Client: How does a nanobody grip a surface where small hydrophobic patches lie among acidic side chains? My target is a Dabb family protein from Alphaproteobacteria.

Target: MIRHCVFVKFRADVTAAQKQAVYDSLNGLRDTIPGMVDAAFGPNISPEGKSKGYDDGFTMDFENAVARDVYLEDPGHKKAAGEMVSLLQDGGESVLVFDLEI

Starting nanobody: QVQLQESGGGLVQAGGSLRLSCAASGRIFDNTVMGWFRQAPGKEREFVAAVIWGDGKTYNADSVKGRFTISRDNAKNTVSLQMNSLKPEDTAVYYCAAYVIDKRRGKSDLYWGQGTQVTVSS

Backbone model:
């Protein structure tokens, strides 16, 4: 199983409603992407003071790399990802992606 | 258990075409994802194209969009990849894959073919 972790730096003017709209679009893909088995979205709640500005993000669990790669190429994912990137401080430079096997 | 057999690889000049085929033996369900991945020497495997068996929805990597077309034949349990306008960077071993989700048994499995070499000369 693959845990796909995405952490981002939203601009200061981005509202909670704008964040939620992007998250709802991504979460809706659970109904259409085979092997997308879980997703969680929200703020970084770590108390350690080590977020390095990555104060928001999400995780998605994929059964395997085929499921993850189909997700990455899905038009719904590409649309939602483009909308998210438009809300970030420095576009794609404000995205940290970490995939781990679980 | 599913077994996959690829065919159609070979040597072709740049600008040419090839058609890959993959036959699946075993049980295929509507939610099965079948597709093609490729791996060039010294590189990680990369996604090429896929189809969801039941509804026929297709996915294509940006690097092959407009040049490669995936299709399925439900009666023969086969998936095909039509590769047009081939470039030297398309040179790789192409693998058929089947991601089979058996909801009745609560099991899923990922199956790979043995691969077929595609070589595009300049």
């Amino acid at each position: 199983m693959i845990r796909h972790c995405v952490f981002v730096k939203f601009r200061a003017d981005v509202t909670a409603a704008q964040k939620q709209a992007v998250y709802d679009s991504l979460n809706g893909l659970r109904d259409t992407i085979p092997g997308m088995v879980d997703a969680a979205f929200g703020p970084n709640i770590s108390p350690e003071g080590k977020s390095k500005g990555y104060d928001d993000g999400f995780t998605m669990d994929f059964e395997n790399a085929v499921a993850r790669d189909v997700y990455l190429e899905d038009p719904g994912h590409k649309k939602a990802a483009g909308e998210m990137v438009s809300l970030l401080q420095d576009g794609g430079e404000s995205v940290l992606v970490f995939d781990l096997e679980i | 258990q599913v077994q996959l057999q690829e065919s159609g690889g070979g040597l072709v000049q740049a600008g040419g075409s090839l058609r890959l085929s993959c036959a699946a033996s075993g049980r295929i369900f509507d939610n099965t994802v079948m597709g093609w991945f490729r791996q060039a020497p010294g590189k990680e495997r990369e996604f090429v194209a896929a189809v969801i068996w039941g509804d026929g929805k297709t996915y294509n990597a940006d690097s092959v969009k407009g040049r490669f077309t995936i299709s399925r034949d439900n009666a023969k349990n086969t998936v095909s990849l039509q590769m047009n306008s081939l470039k030297p960077e398309d040179t790789a071993v192409y693998y058929c894959a089947a991601y089979v989700i058996d909801k009745r048994r609560g099991k899923s499995d990922l199956y790979w073919g043995q691969g077929t070499q595609v070589t595009v000369s300049s």

Consultant: It must cover the target's P34, V66 and V70 while accommodating the charges of E63, D69, E73 and D74. All structures and outcomes here are computed, not measured. Numbering is sequential along each chain, without an antibody scheme.

Client: Take K57N+Y99H+I101F+L110P in the binder. K57 forms a salt bridge with target D74, Y99 hydrogen-bonds to target E63, I101 touches target P34, and L110 covers target N64 and V66. Does this weaken or strengthen binding?

Consultant: It greatly weakens predicted binding. No reliable complex emerges, so the cause is unclear, though proline may distort CDR3.

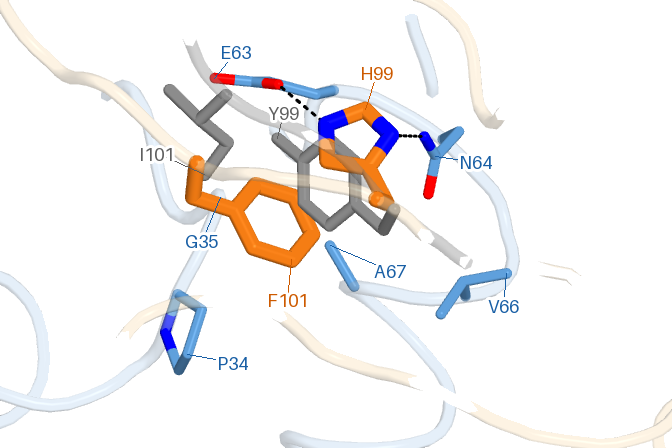
Y99H and I101F near target P34 and E63, with old side chains gray, new ones orange and target residues blue. Each close-up shows one of several predicted models, with close polar atoms joined by dashes; the text goes by what most predictions agree on, which may be fewer bonds.

Client: What follows from V33T+Y59F+I101F? Binder V33 and I101 touch target P34, while Y59 lies against target V70, E73 and D74.

Consultant: Much reduced predicted binding, with no dependable placement. Polarity or bulk beside target P34 could be responsible, as could the missing tyrosine hydroxyl.

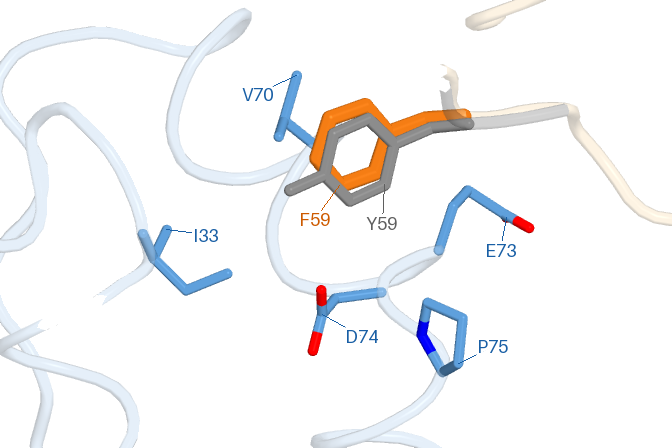
Y59F near target V70, E73 and D74.

Client: Is Y59F+Y99R an improvement? It removes the same hydroxyl, plus the ring covering target P34, G35, E63 and N64.

Consultant: No, a large predicted step backward, with uncertain docking. Nearby acids apparently do not guarantee that arginine fits, although Y59F may share the blame.

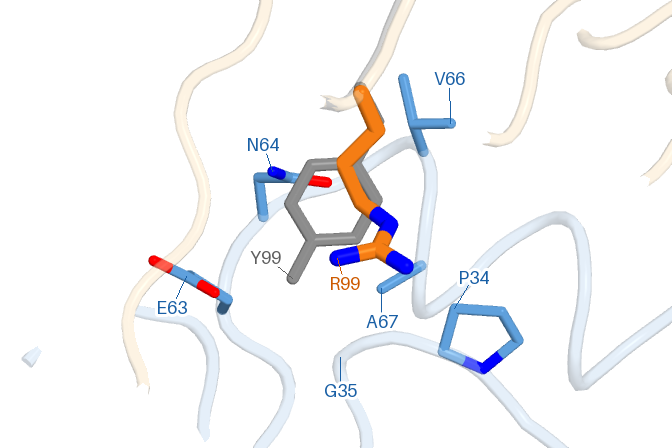
Y99R overlaid on the earlier pose, near target E63 and N64.

Client: K57R+Y99F alters the partners of target D74 and E63. Is binding weaker or stronger?

Consultant: Stronger in the model, so this becomes the baseline. Binder R57 rests on target T32 and hydrogen-bonds to its backbone, while Y59 gains a hydrogen bond to target D74. Binder F99 loses the bond to target E63 but reaches V66 and A67, which may suit a nonpolar ring. Neither substitution is isolated.

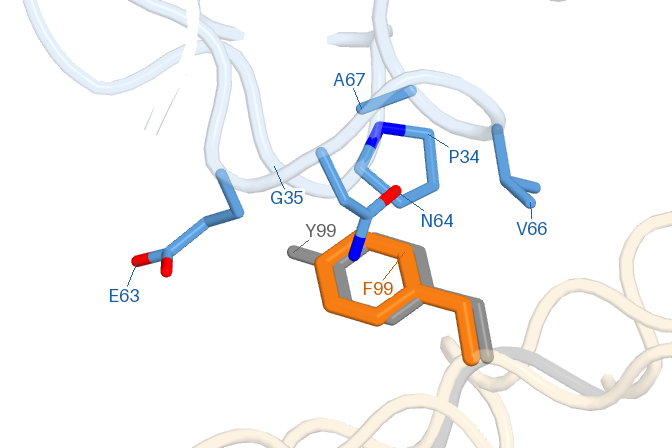
Y99F near target E63, V66 and A67.

Client: Summarise I52R+F99I, which replaces that ring and an isoleucine resting on target P34.

Consultant: Sharply reduced predicted binding, without a trustworthy pose. Arginine may suit the proline poorly, or isoleucine may cover less than the ring.

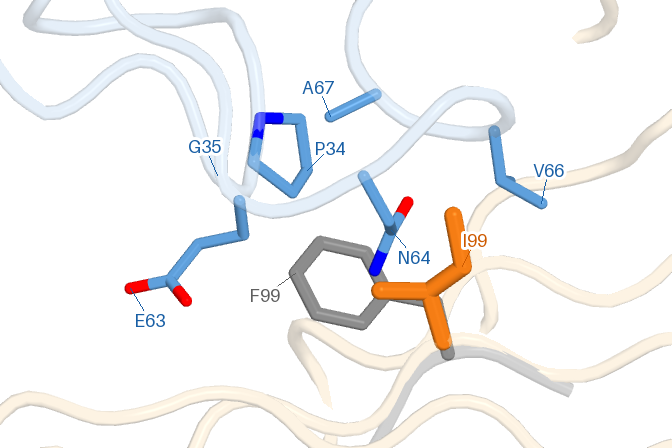
F99I overlaid on the earlier pose, near target E63 and V66.

Client: Does D55S+R57K+F99Y beat the baseline? Binder D55 has no stable partner, R57 holds target T32, and F99 reaches target A67.

Consultant: No, it is a predicted step backward. Binder K57 and Y99 regain their bonds to target D74 and E63, and S55 stays free. Those bonds may not repay the cost of displacing water.

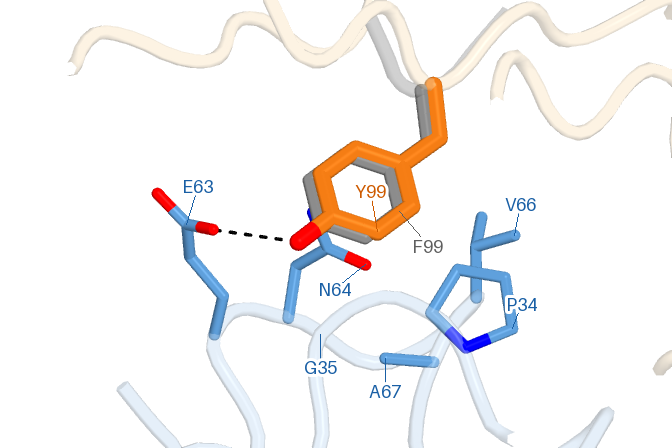
F99Y near target P34, E63 and V66.

Client: N31S+I52R+R57K+F99Y combines those two reversions with changes at target P34, which binder N31 grazes and I52 covers. Which way does binding move?

Consultant: It is predicted to weaken greatly, leaving contacts unresolved. I52R again accompanies a large loss, making it a suspect.

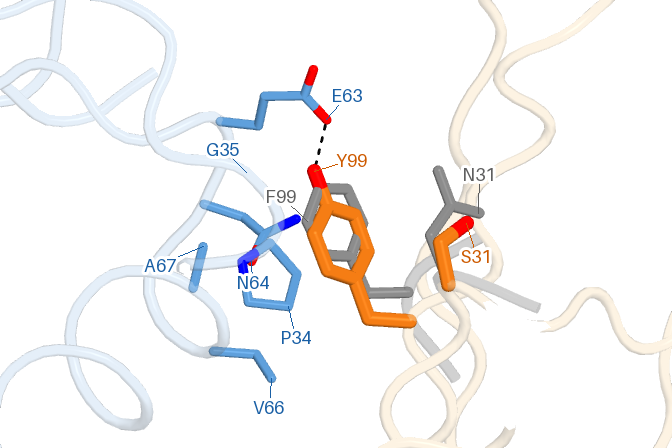
F99Y and N31S near target P34 and E63.

Client: What about I52L+S108T? Binder I52 meets target P34, and S108 hydrogen-bonds to target E63.

Consultant: Expected binding falls steeply, and no convincing arrangement appears. Both substitutions preserve chemical character, so shape probably matters at one position or both.

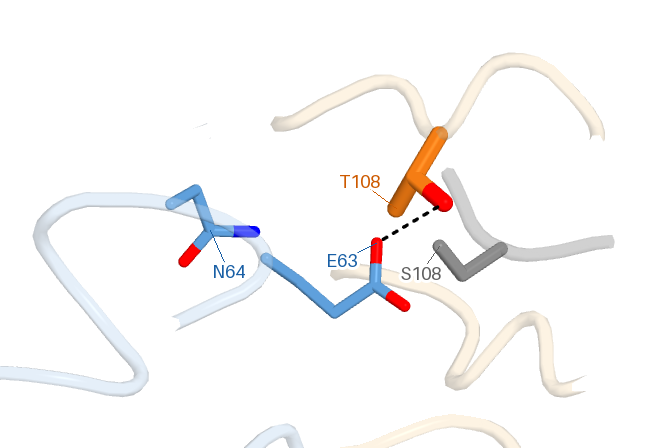
S108T near target E63 and N64.

Client: Is N31D+R57K an improvement? Binder N31 skims target P34, and R57 bonds to target T32.

Consultant: No, it is predicted to be on par. Binder D31 still skims the proline, while K57 pairs with target D74 and Y59 loses its hydrogen bond there. This hints that F99 matters more than R57 in their joint gain.

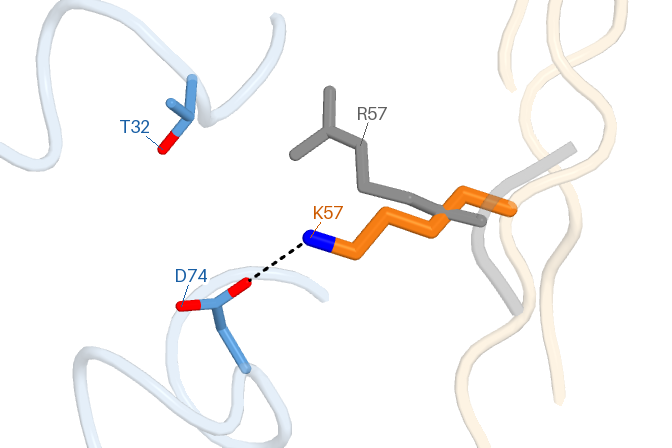
R57K near target T32 and D74.

Client: Does N31D+R57K+F99Y+G106S weaken or strengthen binding? Beyond that pair, it changes the ring beside target E63 and a glycine without lasting contacts.

Consultant: It weakens modelled binding greatly. Binder K57 and Y99 bond to target D74 and E63, while binder D31 and S106 contribute little contact. Tyrosine again looks unfavorable, but the contacts do not explain so large a loss.

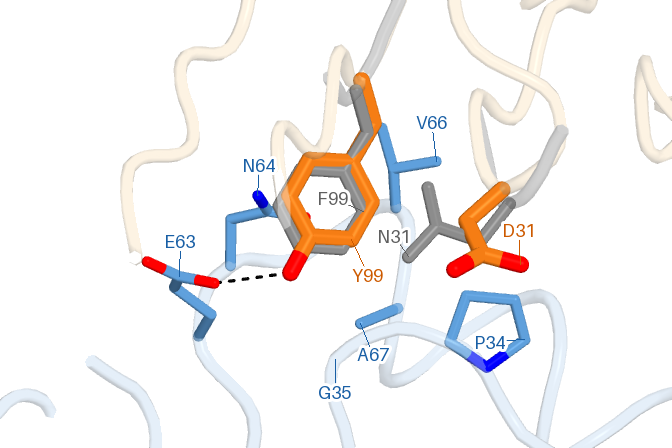
F99Y and N31D near target P34 and E63.

Client: What is the consequence of V33T+A50K? Binder V33 now touches target P34 and V66, and A50 just reaches target V70.

Consultant: Greatly reduced predicted binding, with no settled pose. Both put polar groups against hydrophobic surface, and lysine may also lack room.

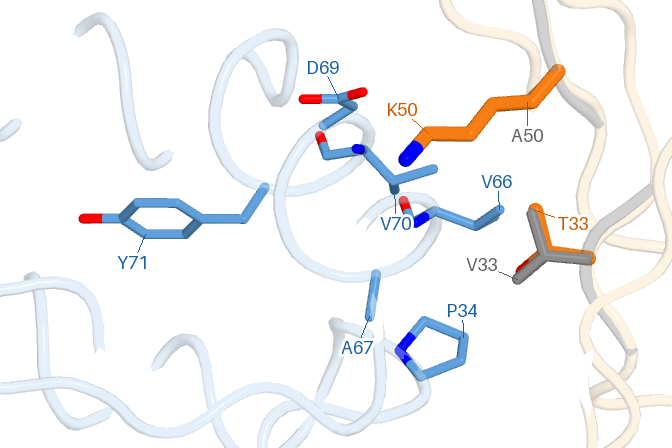
A50K and V33T overlaid on the earlier pose, near target P34, V66 and V70.

Client: Is R57S+A97L better? Binder R57 holds target T32, while A97 brushes target V66.

Consultant: No, the prediction is about level, so the baseline stays. Binder L97 packs against target V66, but S57 has no partner, V33 loses target V66, and F99 loses target A67. Gains and losses may cancel.

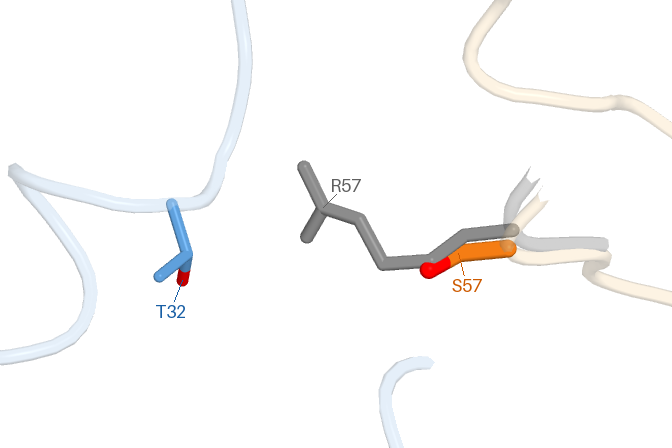
R57S near target T32.

Client: I52N+S108M+L110I changes the partners of target P34, E63, and N64 with V66, respectively. Weaker or stronger?

Consultant: Far weaker by prediction, with no reliable geometry. Methionine lacks serine's hydroxyl and asparagine offers little hydrophobic surface, but any of the three could contribute.

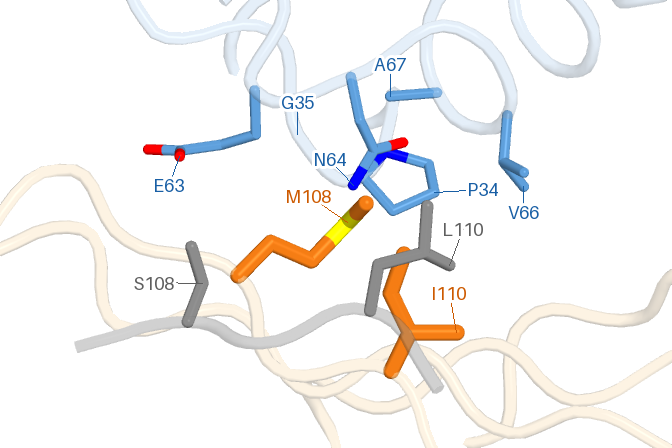
S108M and L110I near target E63, N64 and V66.

Client: Summarise N31S+V33L+Y59Q. Binder N31 grazes target P34, V33 touches target P34 and V66, and Y59 lies along the target helix, bonding to its D74.

Consultant: Enhanced predicted binding, making this mutant the baseline. Binder L33 spans target P34, A67 and V70, Q59 keeps tyrosine's contacts, and S31 remains marginal. Binder F47 and W112 pick up target V70 and V66, respectively, though F99 loses target G35. Fuller hydrophobic packing plausibly explains the combined gain.

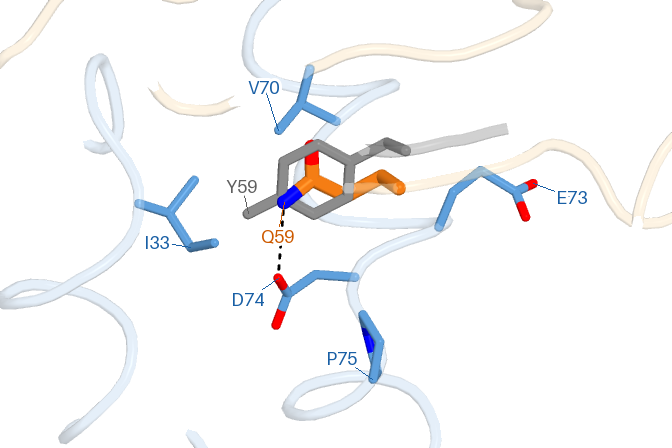
Y59Q near target V70, E73 and D74.

Client: Does I101V+K103R+D109E improve on that? Only I101 has a steady partner, target P34.

Consultant: No, expected binding is comparable, and the baseline stands. Binder V101 mostly withdraws from target P34 as S31 settles against it. Binder F99 regains target G35, and R57 trades packing for a hydrogen bond at target T32. These shifts seem to balance.

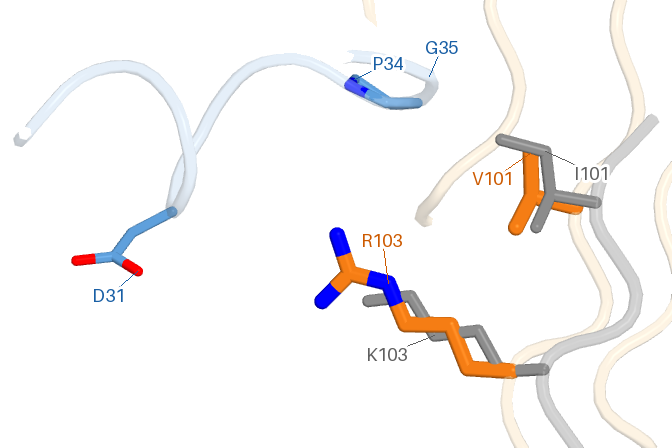
I101V and K103R near target D31, P34 and G35.

Client: Does S31R+D55S+I101V+K103R weaken or strengthen binding? Binder S31 skims target P34, I101 rests on it, and the others lack stable contacts.

Consultant: It strengthens predicted binding and becomes the baseline. Binder R31 covers target P34 and hydrogen-bonds to the backbone of target D31 and I33. Binder V101 only grazes the proline, and S55 and R103 stay free.

Elsewhere, binder I52 gains target T32, while R57 loses its backbone bond there. Target K78 bonds to the backbone of binder N60 and escapes the like charge of binder K65. S31R is the likeliest contributor, though it is never tried alone.

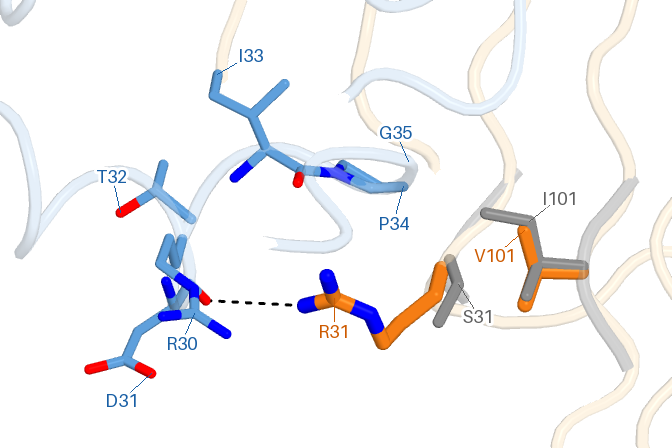
S31R and I101V near target D31, I33 and P34.

Client: Which design comes out best overall?

Consultant: That mutant, carrying N31R+V33L+D55S+K57R+Y59Q+Y99F+I101V+K103R. It is predicted to bind far better than the start, with a confidently modelled interface.

Its sequence: QVQLQESGGGLVQAGGSLRLSCAASGRIFDRTLMGWFRQAPGKEREFVAAVIWGSGRTQNADSVKGRFTISRDNAKNTVSLQMNSLKPEDTAVYYCAAFVVDRRRGKSDLYWGQGTQVTVSS

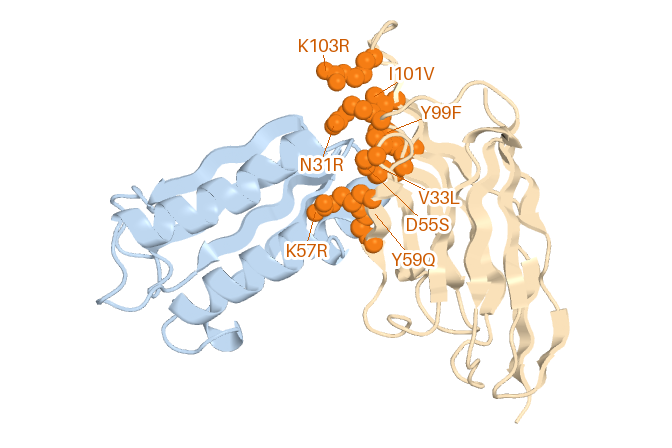
The final complex, with the target pale blue, the binder pale orange and side chains differing from the start as orange spheres.

Client: What does this target want from a binder?

Consultant: The predictions favor hydrophobic packing edged with hydrogen bonds. Binder L33 and I52 cover target P34, while R31 reaches the neighboring backbone. Binder F37, F47, L110 and W112 cover the helix bearing target V66 and V70, and phenylalanine at 99 lies against target E63 and N64.

Among polar contacts, they favor donors at binder 59 and 108 for target D74 and E63, and retain binder D62 opposite target K78. Binder R57 ends up paired with target D74, although that position seems tolerant.

They discourage replacing binder I52 or S108, or using threonine at 33, lysine at 50, phenylalanine at 59, or the tested alternatives to phenylalanine at 99. Each warning comes from combined substitutions, so individual blame remains an inference.